Student: The target is a GAF and ANTAR domain-containing protein from Rhodococcus, possibly just one domain: MHRNPVVLSALTGAVVMIDDFEIAGPRWHAFAQAAARSGLGACRVFPLRLTERPLGALAVFTTDPWNSRPRDNAFGQSLADLAAIALWMSDVDVRSGAATIAAQHILASRTTIEQAGGVIAELDQVDIDSAMQALAARAQDRGVTVAQYSEHVVEDLGFR

The starting 64-residue minibinder is: EEEEEKYDSIPLPDSKKDKPVIVIPFIFGSSPIPVVVFSKDPVDEDKAAKKLKKLFKELFDLFS

Where do they meet?

Tutor: A binder strand pairs with the target strand running through Ala57, Ala59 and Phe61. A binder loop lies against target Val6, Phe31 and Leu40, and a binder helix covers the target helix from Phe75 to Leu87. All structures and outcomes here are computed, with no affinity measured. Each candidate makes swaps in the incumbent, the best binder so far, and is compared with it.

Student: Strand residue Pro34 touches target Leu40 and Phe61. Does Pro34 to Tyr weaken predicted binding?

Tutor: No, it strengthens it, and Tyr34 joins the incumbent. It keeps the Leu40 contact and a backbone hydrogen bond to Phe61, but loses side-chain contact with Phe61. The pose shifts, bringing binder Ile33 against target Val60. Tyrosine may suit a strand better than proline does.

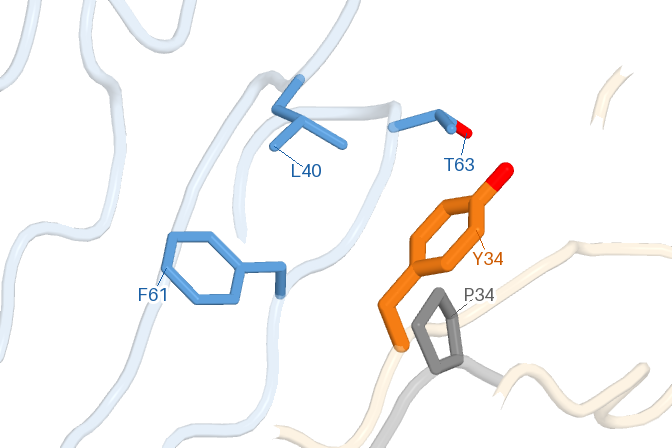
Pro34 to Tyr beside target Leu40, Phe61 and Thr63, with the old side chain gray, the new orange and target residues blue. Dashes in these pictures mark polar contacts in a single prediction; the text counts only contacts that most of the models share.

Student: Loop residue Tyr7 has no stable contact. True or false: Tyr7 to Phe changes predicted binding very little.

Tutor: True. Phe7 reaches target Leu40 and Phe61, but the added contact brings no clear gain, so Tyr7 stays.

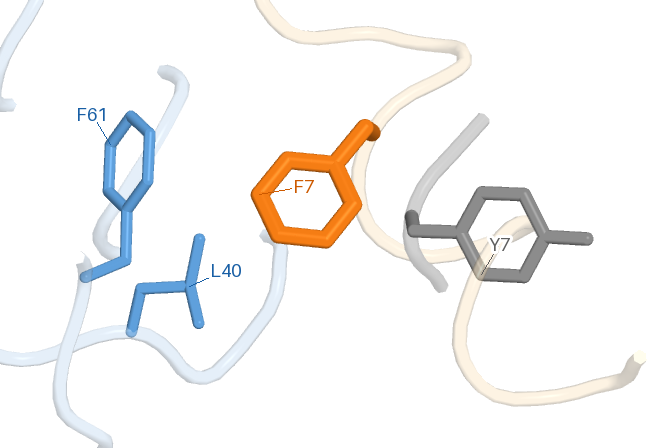
Tyr7 to Phe beside target Leu40 and Phe61.

Student: Strand residue Val37 rests against target Leu58. What's the predicted outcome of Val37 to Met?

Tutor: A reduction in binding. Met37 trades Leu58 for target Leu48 and Leu87, and binder Lys51 loses its hydrogen bond to target Ala86. Compact, branched valine probably fits better.

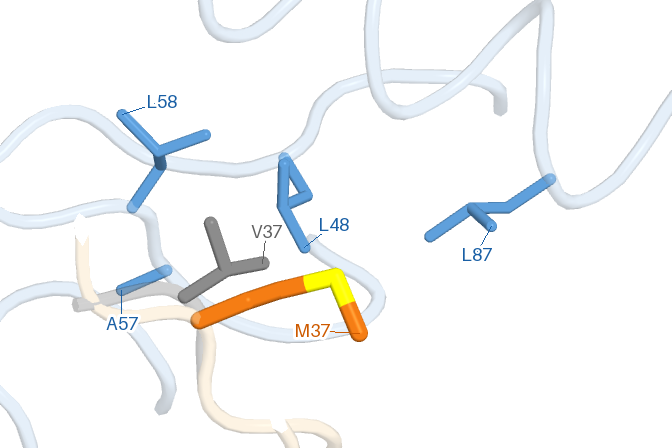
Val37 to Met among target Leu48, Ala57, Leu58 and Leu87.

Student: Val36 pairs with target Ala59 and touches Phe61. What happens with Val36 to Lys?

Tutor: Predicted binding deteriorates. The backbone pairing survives, but the Phe61 contact goes and the pose shifts. A flexible, charged side chain seems a poor cover for that ring.

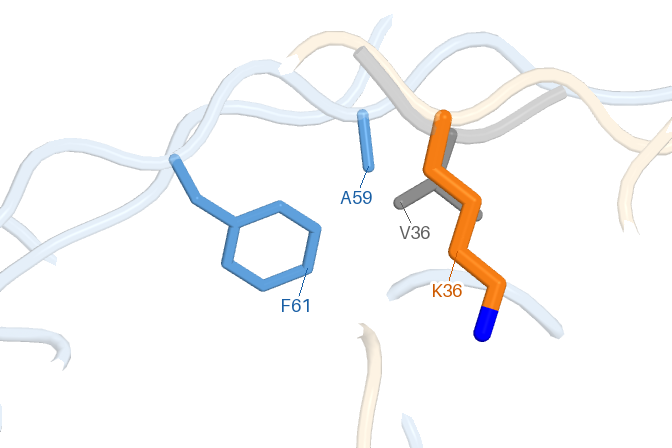
Val36 to Lys beside target Ala59 and Phe61.

Student: Tyr34 leans on target Leu40. Claim: Tyr34 to Gly gives a better binder. Agree or disagree?

Tutor: Disagree; it is predicted to bind worse. Gly34 still pairs with target Phe61 but cannot reach Leu40. Glycine may also loosen the strand.

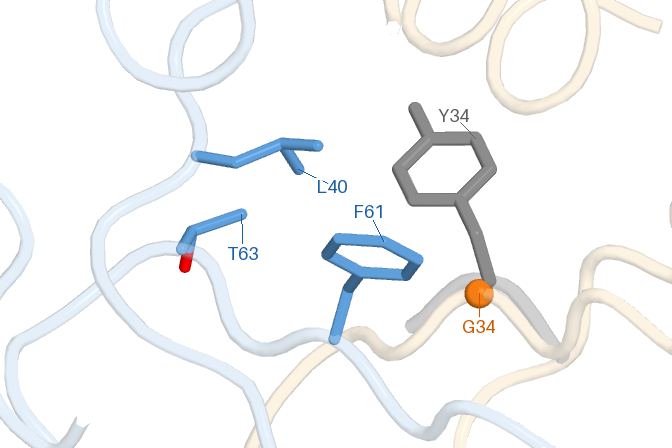
Tyr34 to Gly beside target Leu40, Phe61 and Thr63.

Student: Lys6 lacks stable contacts, loop residue Pro11 touches target Phe31, Ala34 and Ala35, and Val35 touches target Leu58. With Lys6 to Glu, Pro11 to Val and Val35 to Ile together, is binding tighter or looser?

Tutor: Neither, by prediction, so the incumbent stands. Glu6 stays free, while Val11 and Ile35 keep their predecessors' partners, perhaps because both remain nonpolar.

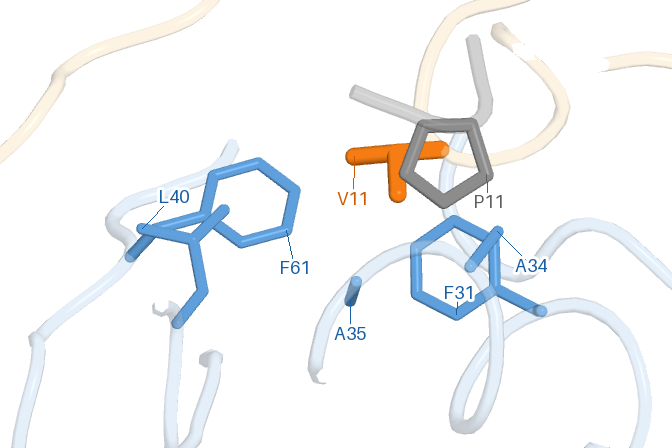
Pro11 to Val near target Phe31, Ala34, Ala35, Leu40 and Phe61.

Student: Strand residue Phe38 covers target Val6 and Ala10. Does Phe38 to Ser make the binder less effective?

Tutor: Yes, in the model. Ser38 keeps the backbone bond to target Ala57 but loses both side-chain partners. It is probably too small and polar for this patch.

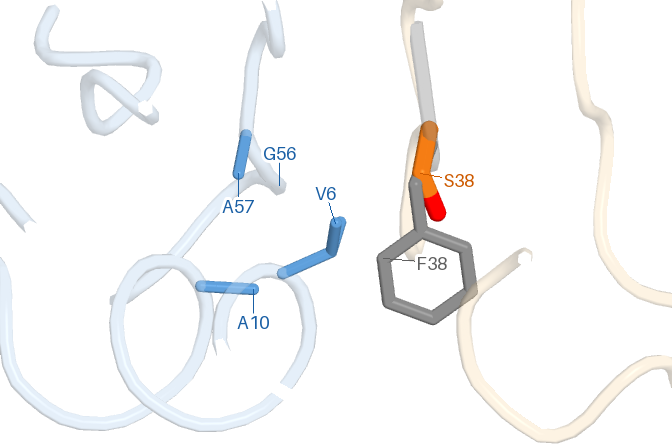
Phe38 to Ser near target Val6, Ala10, Gly56 and Ala57.

Student: Back to Pro11, against target Phe31, Ala34 and Ala35. True or false: Pro11 to Val alone changes little.

Tutor: False; predicted binding deteriorates, and Val11 holds no stable contact. Proline may steady the loop, though valine keeps those contacts in the earlier combination, and why the two differ is unclear.

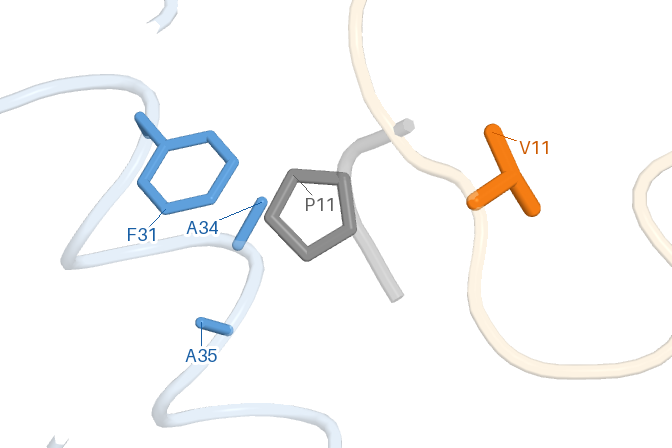
Pro11 to Val beside target Phe31, Ala34 and Ala35.

Student: In the binder helix, Phe56 touches target Leu58 and Leu79, and Phe60 touches Phe75 and Leu79. What's the outcome of Phe56 to Asn and Phe60 to Tyr, plus Pro11 to Ser in the loop?

Tutor: A large predicted reduction, with no reliable pose to inspect. Adding polarity at these nonpolar contacts is a plausible cause, but no single swap can be blamed.

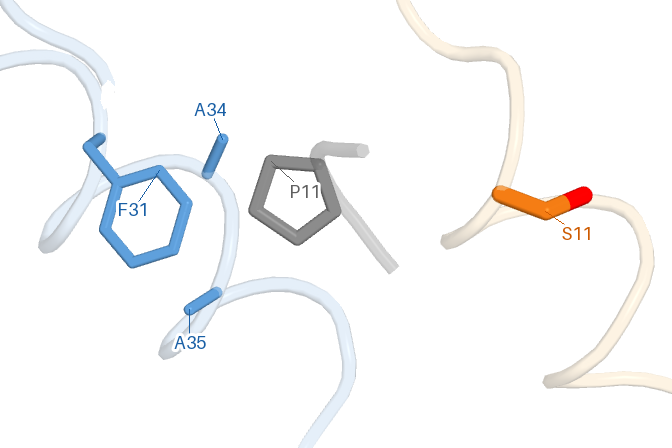
Pro11 to Ser, laid onto the earlier design's pose, beside target Phe31, Ala34 and Ala35.

Student: Loop residue Gly29 has no lasting contact. What happens with Gly29 to Arg?

Tutor: Predicted binding improves, and Arg29 is carried forward. It only grazes target Phe159, which hardly explains the gain. The pose shifts, and binder Phe56 reaches target Ala83, so the effect may be indirect.

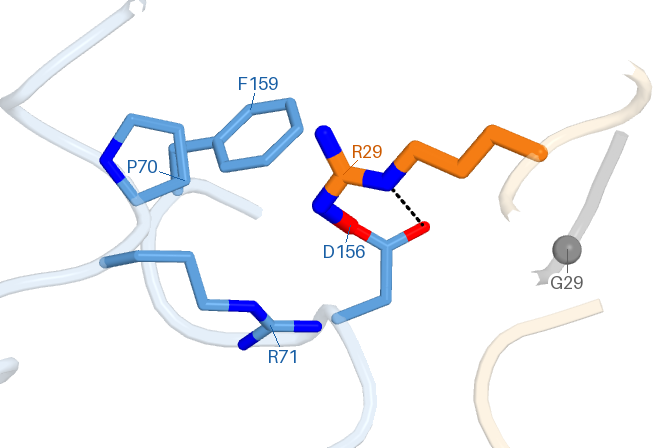
Gly29 to Arg near target Pro70, Arg71, Asp156 and Phe159.

Student: Binder Ser39 brushes target Leu55 and Gly56. Binder Lys40 lies against those and Ala10, hydrogen-bonding to the Ala10 and Pro54 backbones. Binder Phe63 touches target Phe75. Claim: Ser39 to Leu, Lys40 to Leu and Phe63 to Tyr together improve binding. Agree?

Tutor: Agree, as a prediction; all three enter the incumbent. Leu39 reaches target Leu87. Binder Leu40 gives up the lysine's side-chain hydrogen bonds and nestles against target Ala10, Pro54, Leu55 and Gly56. Tyr63 keeps Phe75 and hydrogen-bonds to target Asp72. Greater nonpolar coverage and the new hydroxyl could both help, but their shares are unknown.

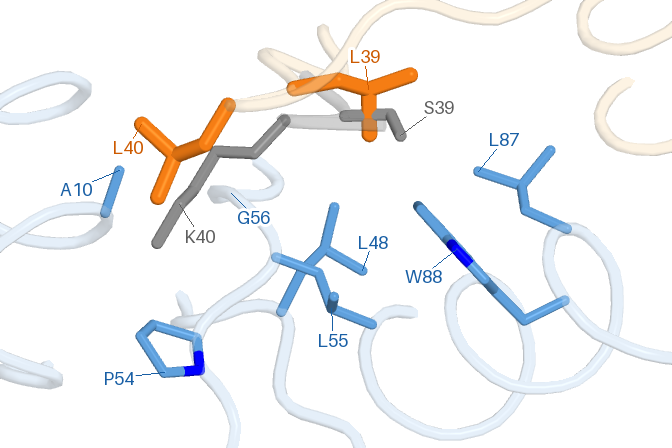
Ser39 to Leu and Lys40 to Leu among target Ala10, Leu48, Pro54, Leu55, Gly56, Leu87 and Trp88.

Student: Phe60 spans target Phe75 and Leu79. Does Phe60 to Ile bind more tightly or more loosely?

Tutor: More loosely, the model suggests. Ile60 keeps Phe75 but loses Leu79. Being nonpolar seems insufficient without the ring's reach.

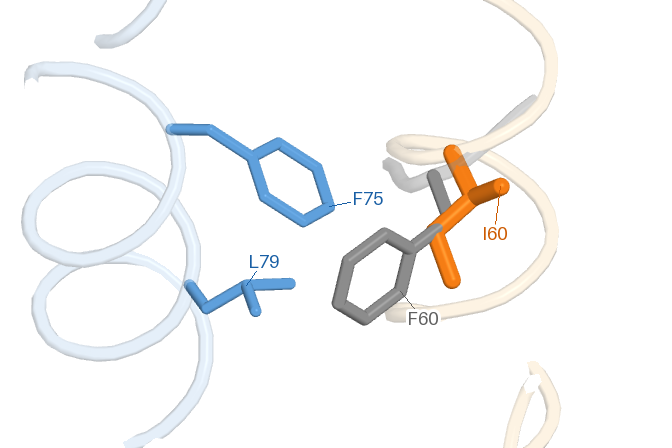
Phe60 to Ile beside target Phe75 and Leu79.

Student: Binder helix residue Ala48 just brushes target Leu87. Does Ala48 to Glu weaken binding?

Tutor: No; predicted binding is about equal, so Ala48 stays. Glu48 rests against Leu87 while binder Leu52 loses that contact, so gains and losses may cancel.

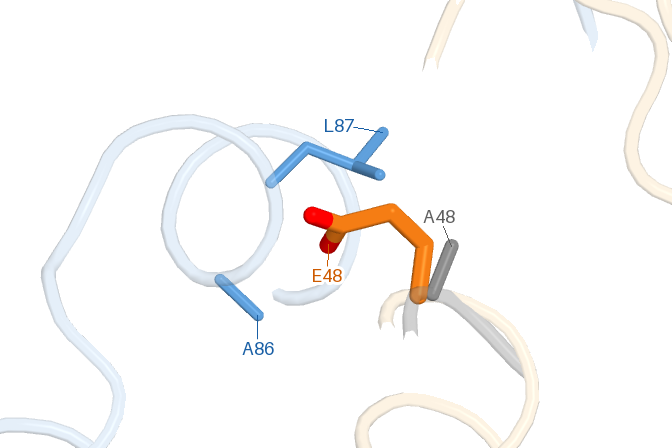
Ala48 to Glu beside target Ala86 and Leu87.

Student: Loop residue Asp14 makes no stable contact. True or false: Asp14 to Asn changes little.

Tutor: True, by prediction. Asn14 is equally unengaged, so the charge seems unimportant. The incumbent stands.

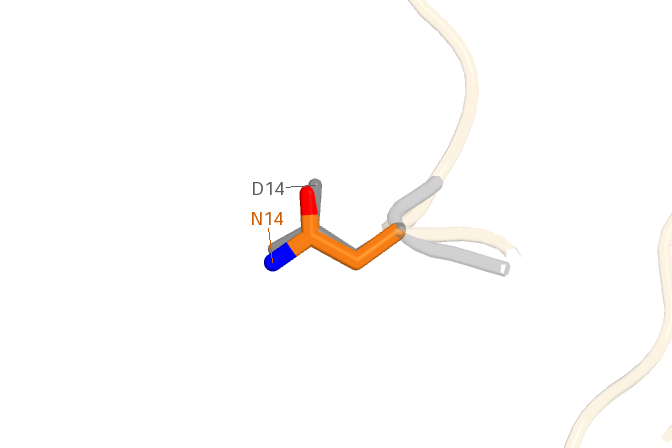
Asp14 to Asn, with no target residue close enough to draw.

Student: Binder Ser9 touches and hydrogen-bonds to target Ser38, Val35 meets target Leu58, and binder Leu55 covers target Leu82 and Ala83. What's the outcome of Ser9 to Asn, Val35 to Ile and Leu55 to Glu?

Tutor: A predicted reduction. Asn9 keeps only the backbone bond, Ile35 keeps Leu58, and Glu55 loses Ala83. Charge against a nonpolar helix face is the likeliest culprit, though that swap isn't isolated.

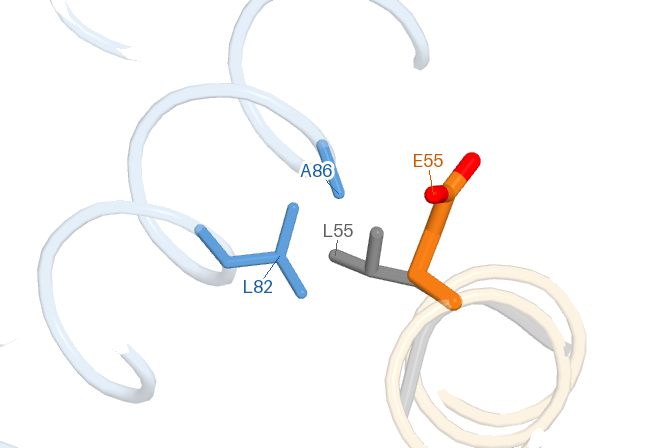
Leu55 to Glu beside target Leu82 and Ala86, with the old binder laid onto the new pose.

Student: Binder Leu12 grazes target Asn4, Arg29 now sits against the like-charged target Arg69, and Tyr63 engages target Asp72 and Phe75. What happens with Leu12 to Ala, Arg29 to Gln and Tyr63 to Lys?

Tutor: Predicted binding stays level, so none is kept. Ala12 still grazes Asn4, and Gln29 removes the charge clash. Lys63 keeps Phe75 and forms a salt bridge with Asp72, but brings its own positive charge near Arg69. These effects may offset each other.

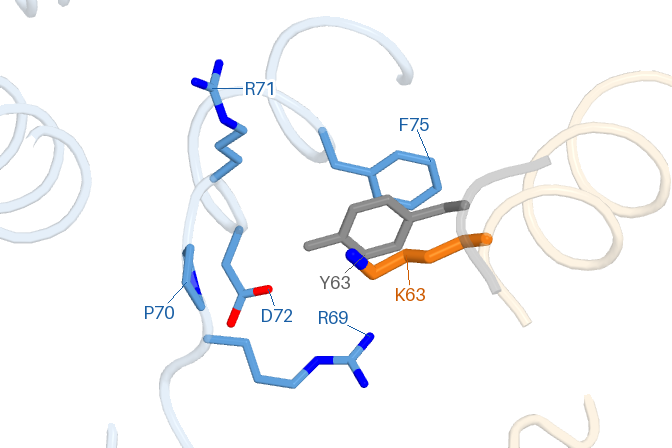
Tyr63 to Lys near target Arg69, Pro70, Arg71, Asp72 and Phe75.

Student: Helix residue Asp61 has no stable contact. Claim: Asp61 to Lys binds better. Agree?

Tutor: Disagree; it is predicted to be about equal, and Asp61 stays. Lys61 finds no partner either, which probably explains why reversing the charge matters little.

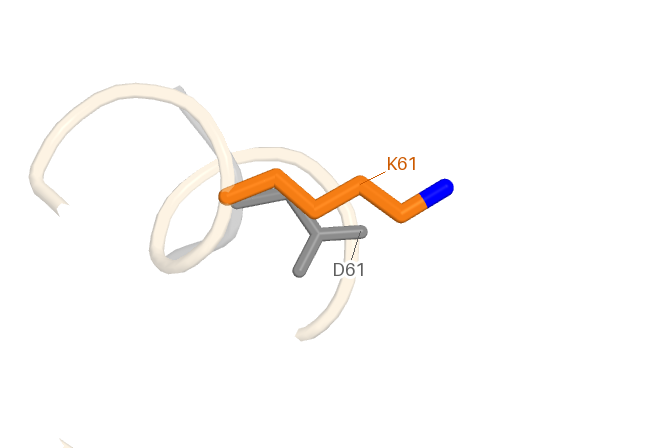
Asp61 to Lys, with no target residue close enough to draw.

Student: Which design comes out best?

Tutor: The one carrying Arg29, Tyr34, Leu39, Leu40 and Tyr63. It has a confidently modelled interface and is predicted to bind far better than the start: EEEEEKYDSIPLPDSKKDKPVIVIPFIFRSSPIYVVVFLLDPVDEDKAAKKLKKLFKELFDLYS

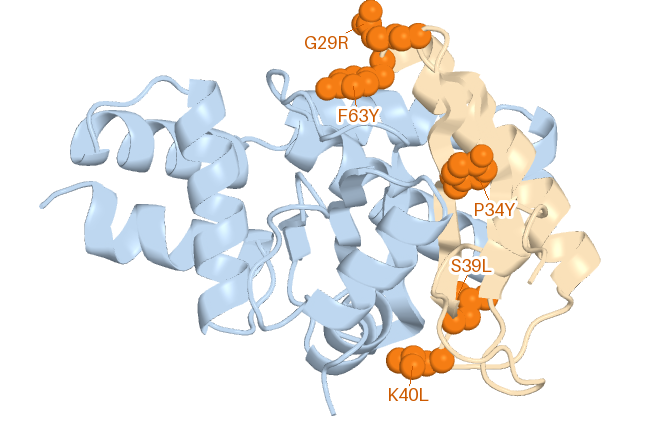
The final complex, target pale blue and binder pale orange, with side chains that differ from the start as orange spheres.

Student: So what does this target want?

Tutor: The predictions favor a strand paired with target Ala57, Ala59 and Phe61 and lined with nonpolar side chains: aromatics at binder positions 34 and 38, and compact valines at 36 and 37. Pro11 suits the loop against target Phe31. The binder helix does best with Leu55, Phe56 and Phe60 over the target's nonpolar face from Phe75 to Ala83, with Phe60 the only one tested alone. Leucines at 39 and 40 and a hydrogen-bonding Tyr63 near target Asp72 are favored as a group. Arg29 helps for unclear reasons, while positions 14 and 61 tolerate changes of charge.

The predictions argue against shrinking the aromatics at 34, 38 and 60, lengthening Val37, or putting charged or small polar side chains on the nonpolar patches, even when the backbone pairing survives.